Our starting design was an 83-residue minibinder that laid its second and third helices against an MGMT family protein from Candidatus Acidifodinimicrobium mancum. All the structures and binding outcomes here came from computation, and none was measured.

The target: MDEKIRMKVLKALRRIPHGKVTTYKHLAEIVGTSPRAVGKILSTNDEPDYYPCYKVIRSDGRVGGYTINNRNNRETESEKIRRLRKDGINVKDGLVQSDFIVKMK

The starting design: NLLLEKAMKRMELMLMEAKVDENTDLDKAQLRLQRNIKKSVRELAKESKENYSDEEIRKVIFEVFEEIDKVFEQLEKERKEKQ

Along binder helix 2, D27, Q30 and L31 gathered around M7 on the target's first helix, while K38 reached the target's acidic loop residues D46 and E47. From helix 3, F62, F65, E66 and D69 surrounded the target's Y50. Each new design was made from the best one so far, which I'll call the template.

## Design 1: F62R

With F62R, in helix 3, predicted affinity fell. The phenylalanine had rested against the target's D49 and Y50, whereas arginine formed a salt bridge with D49 and left Y50. The new charge pair apparently did not repay the lost aromatic contact.

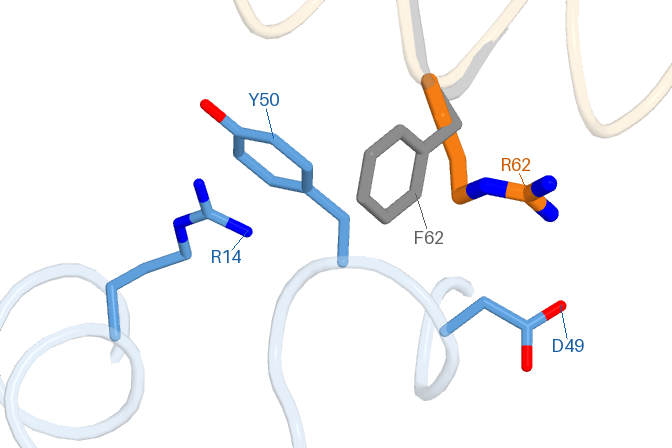
F62R beside target R14, D49 and Y50, with the old side chain gray, the new one orange and target residues blue. In every panel, a dashed line is a polar contact in that particular model; the text goes by what most predictions agree on, which may be fewer bonds.

## Design 2: Q34W

Predicted affinity fell sharply with Q34W, in helix 2. Glutamine had hydrogen-bonded to the target's Y51. The mutant could not be placed reliably, so we can only suspect that tryptophan was too bulky there.

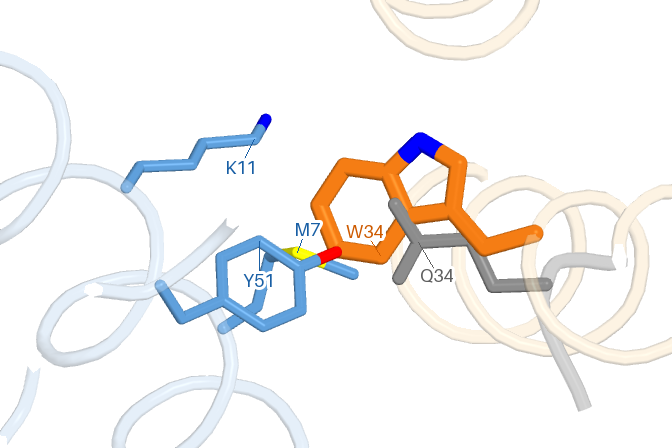
Q34W with target M7, K11 and Y51.

## Design 3: N36K

Next came N36K, also in helix 2, and predicted affinity rose. Neither side chain kept steady contact with the target. Binder D27 gained a salt bridge to target K8, but the contacts did not explain how the mutation helped. This design became the template.

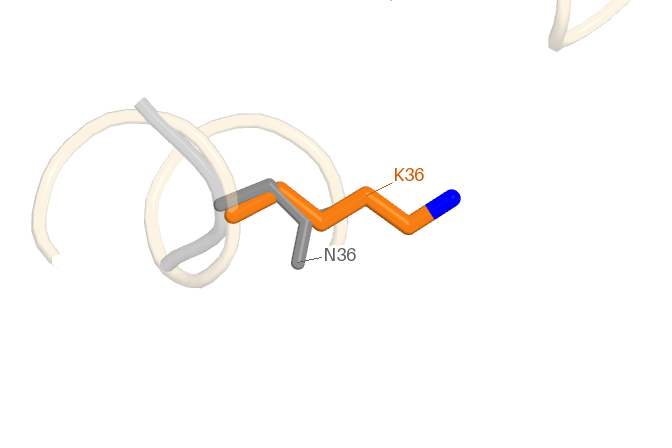
N36K, with no target residue near enough to draw.

## Design 4: Q34W and D69L

Pairing Q34W with D69L, in helix 3, brought a large fall in predicted affinity. The original residues had hydrogen-bonded to target Y51 and Y50, respectively, and no trustworthy arrangement emerged for the mutant. Since Q34W had already done badly alone, we learned little about D69L.

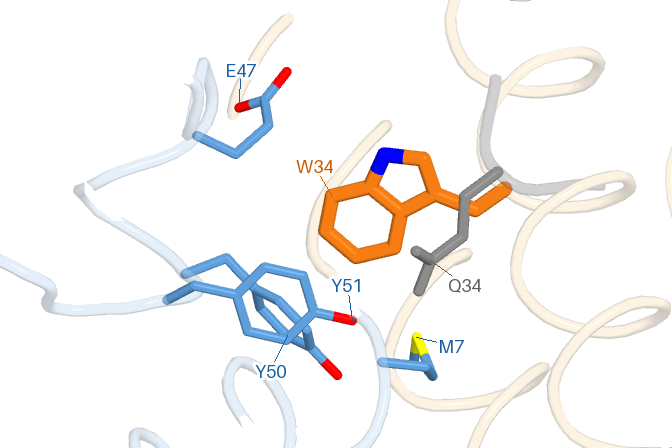
Q34W among target M7, E47, Y50 and Y51.

## Design 5: F62G

When F62G removed the side chain altogether, predicted affinity fell. Glycine left the target's D49 and only grazed Y50, which also lost its packing with binder E66. Small gains elsewhere did not compensate, again suggesting that covering Y50 from here mattered.

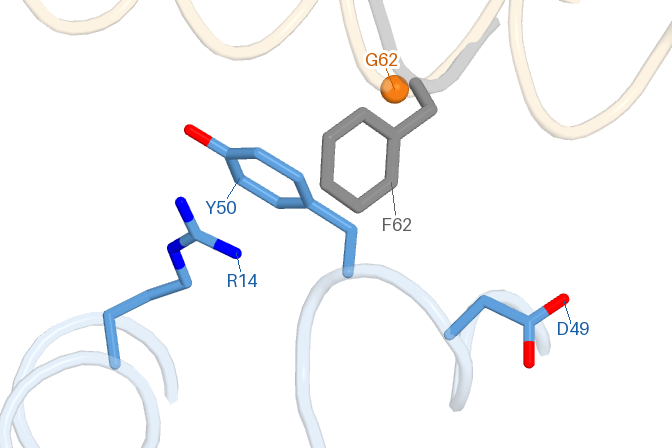
F62G near target R14, D49 and Y50.

## Design 6: Q30R and F65G

For Q30R together with F65G, predicted affinity fell steeply. Q30 had touched target M7 and hydrogen-bonded to K11, while F65 had nestled against target E47, Y50 and Y51. Losing that ring was a plausible cause, but the mutant's placement was uncertain and the two mutations were not separated.

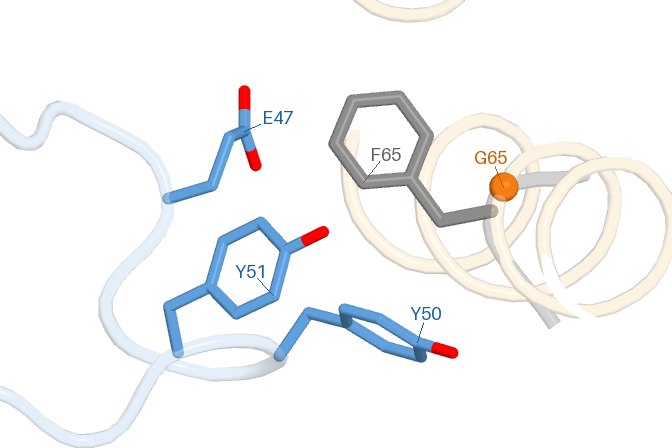
F65G with target E47, Y50 and Y51, the variant laid onto the earlier design's pose.

## Design 7: E66I

E66I, in helix 3, left predicted affinity about level. Glutamate had leaned on the target's Y50 and isoleucine merely brushed it, so that contact seemed to contribute little. The template kept E66.

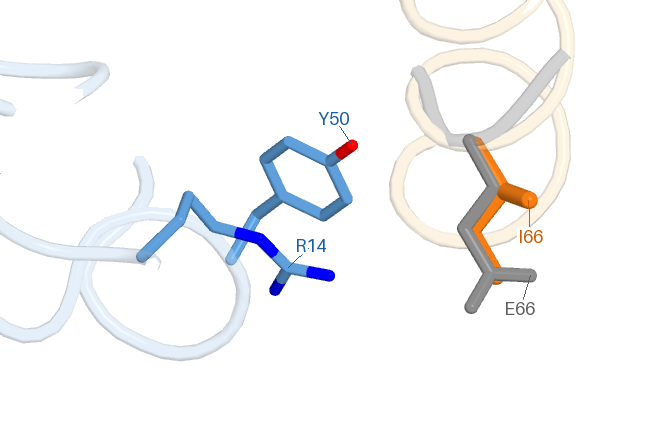
E66I beside target R14 and Y50.

## Design 8: F65M

A large fall in predicted affinity followed F65M. Methionine still met the target's E47, Y50 and Y51, but the backbone hydrogen bond with Y50 disappeared, as did the bridge from binder D27 to target K8. A flat, rigid ring probably suited these tyrosines better than a flexible chain.

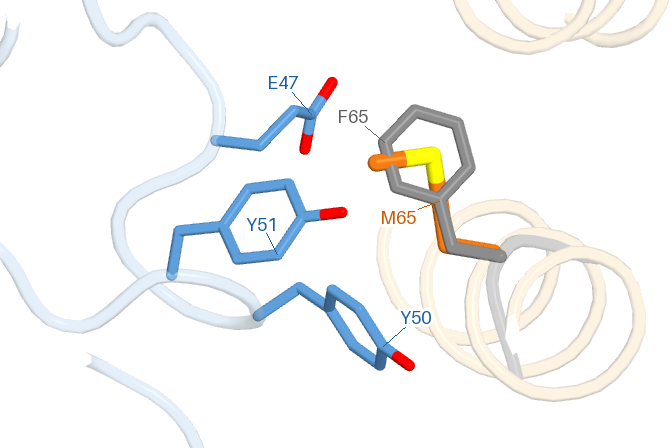
F65M against target E47, Y50 and Y51.

## Design 9: L31V

Back in helix 2, predicted affinity fell with L31V. Leucine had spanned the target's E3, R6 and M7, and the shorter valine missed R6. Binder F65 also lost its backbone hydrogen bond with target Y50. Reach appeared to matter at position 31.

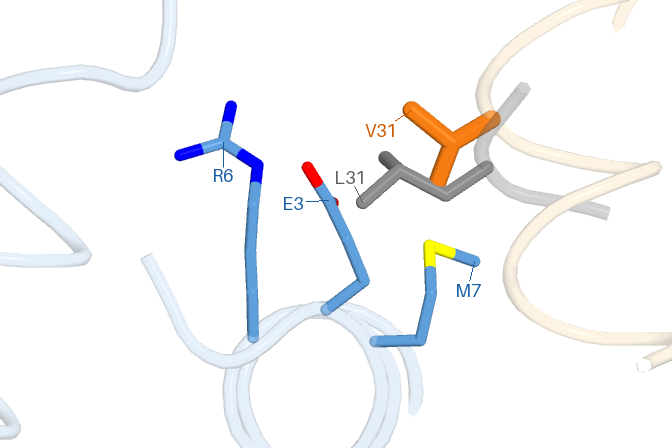
L31V with target E3, R6 and M7.

## Design 10: D27E and K28M

Two neighbors in helix 2 changed together, D27E and K28M, and predicted affinity fell. Aspartate had formed salt bridges with the target's K4, K8 and K11, and glutamate kept none, despite its identical charge. Methionine settled against target E3 and K4, which lysine had only skimmed. The lost bridges may have outweighed that packing, though neither mutation was isolated here.

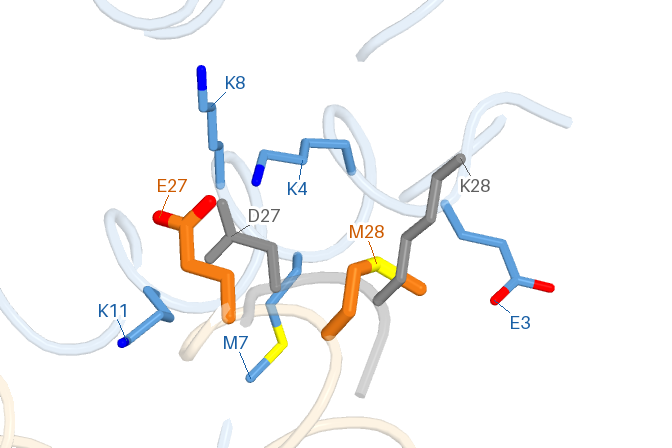
D27E and K28M facing target E3, K4, M7, K8 and K11.

## Design 11: K38M

Predicted affinity fell with K38M, further along helix 2. Methionine lay against the target's D46 and E47 but could not replace lysine's salt bridges to them. This acidic loop seemed to prefer a positive partner.

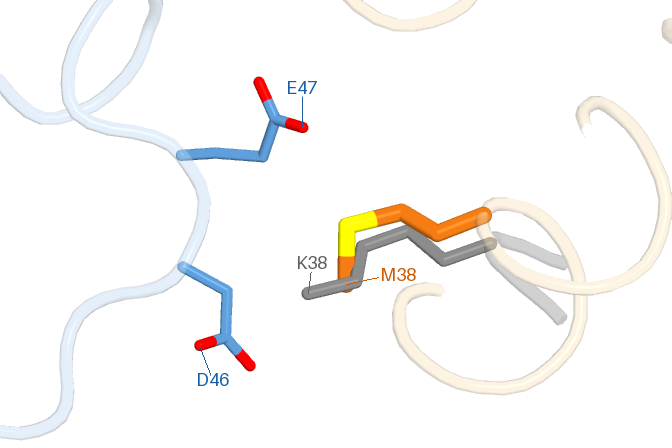
K38M beside target D46 and E47.

## Design 12: D27Y

With D27Y, predicted affinity rose. Tyrosine gave up aspartate's salt bridges and spread across the target's K4, M7, K8 and K11, while binder D69 picked up a bridge to K11. Remember that lysine carries a long hydrocarbon stem beneath its charge, so a cluster of lysines may well have offered a good surface for a ring. Y27 joined K36 in the template.

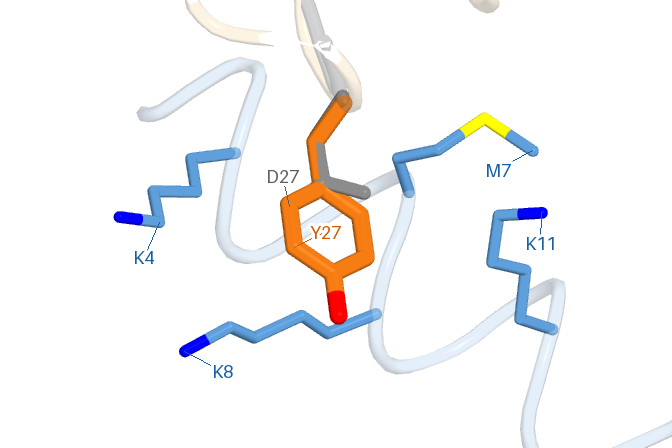
D27Y against target K4, M7, K8 and K11.

## Design 13: L31K

The mutation L31K made predicted affinity fall a long way. Lysine abandoned leucine's place on target E3, R6 and M7 for a salt bridge with target D46, and binder Y27 slipped off target K8 and K11. As with F62R, a new charge pair seemed poor compensation for lost packing.

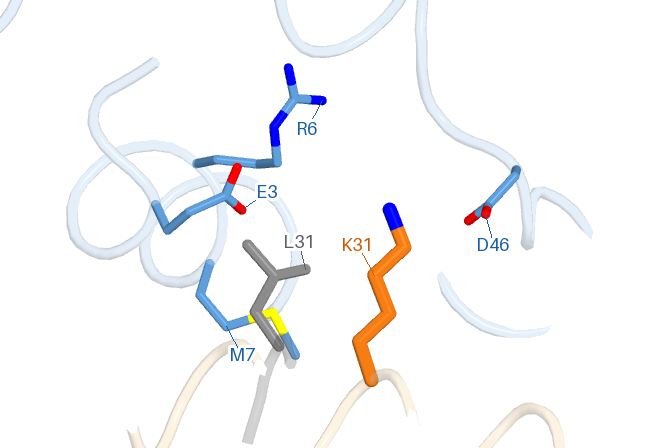
L31K with target E3, R6, M7 and D46.

## Design 14: Y27E

Predicted affinity fell heavily with Y27E. Glutamate retained the target's K4 and M7 but lost K8 and K11, and formed no salt bridges. Binder R32 and D69 also lost their bridges to target E3 and K11, respectively. Negative charge alone was evidently not enough at position 27.

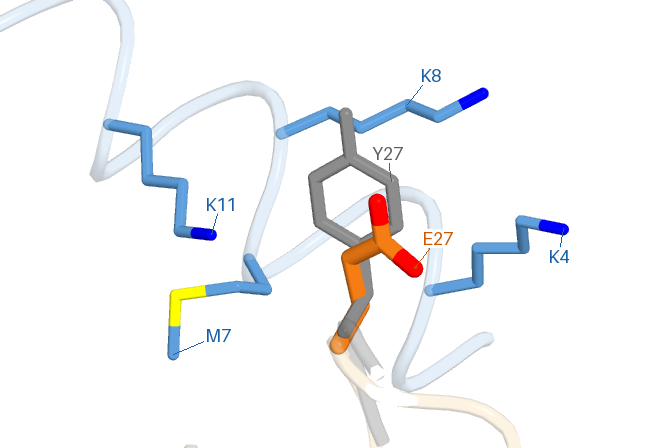
Y27E near target K4, M7, K8 and K11.

## Design 15: K28H and R35F

Combining K28H and R35F in helix 2 produced a steep fall in predicted affinity. Histidine lost lysine's faint contact with target E3 and K4. Phenylalanine traded arginine's bridge to target E3 for packing on M7, while binder Y27 lost target M7 and K8. The two rings may have competed, but neither mutation could be blamed alone.

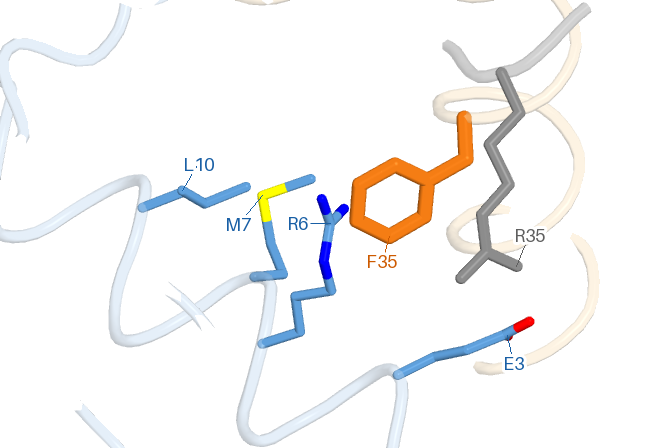
R35F with target E3, R6, M7 and L10, the old binder laid onto the new pose.

## Design 16: L31Y and F62H

L31Y and F62H changed both helices at once, and predicted affinity rose. Tyrosine preserved leucine's contacts with target E3, R6 and M7. Histidine left target D49, stayed against Y50 and added a hydrogen bond to E47. Meanwhile, binder R35 switched its bridge from target E3 to D46, no longer sitting near the like-charged R6, and binder R42 lost its bridge to target E47. The credit belonged to the pair, and both entered the template.

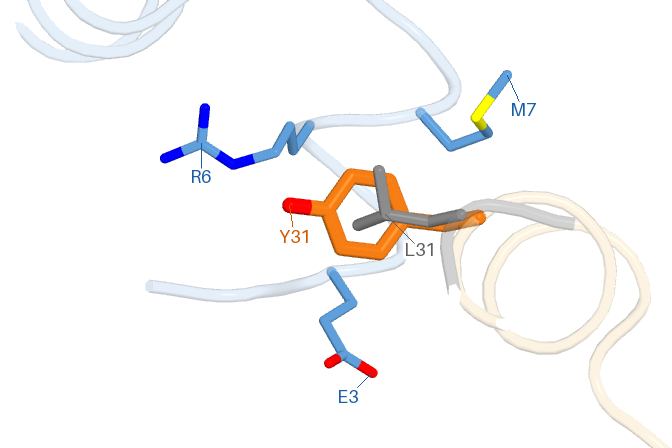
L31Y against target E3, R6 and M7.

## Design 17: R32E

After the charge reversal R32E, in helix 2, predicted affinity fell. Arginine had both packed against and salt-bridged the target's E3. Glutamate put two negative charges side by side, probably causing repulsion, and binder R35 lost its bridge to target D46.

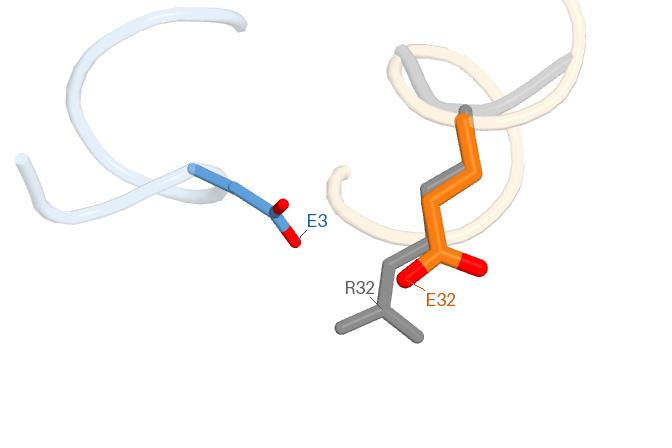
R32E beside target E3.

## What this target wants

The best overall was design 16, carrying D27Y, L31Y, N36K and F62H. Its predicted affinity stood far above the starting design's, and its interface was modelled with confidence.

Its sequence: NLLLEKAMKRMELMLMEAKVDENTDLYKAQYRLQRKIKKSVRELAKESKENYSDEEIRKVIHEVFEEIDKVFEQLEKERKEKQ

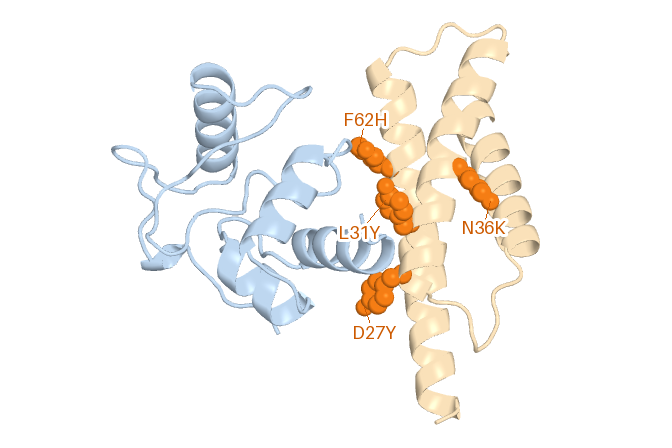
The final complex, with the target pale blue, the binder pale orange and the side chains changed by D27Y, L31Y, N36K and F62H as orange spheres.

So what should you take away? Against the target's first helix, the predictions favored broad packing, with tyrosine at binder position 27 and leucine or tyrosine at 31. Around the target's Y50 and Y51, they favored phenylalanine at 65 and a ring at 62, although H62 and Y31 were only tested together. They also favored positive side chains facing the target's acids, with binder R32 at E3 and binder K38 at D46 and E47. Binder K36 helped for reasons that stayed unclear.

The predictions argued against glutamate at 27 or 32, valine or lysine at 31, and tryptophan in place of the hydrogen-bonding glutamine at 34. More generally, they favored keeping the target's M7 region and tyrosines well covered over trading that packing for a new salt bridge.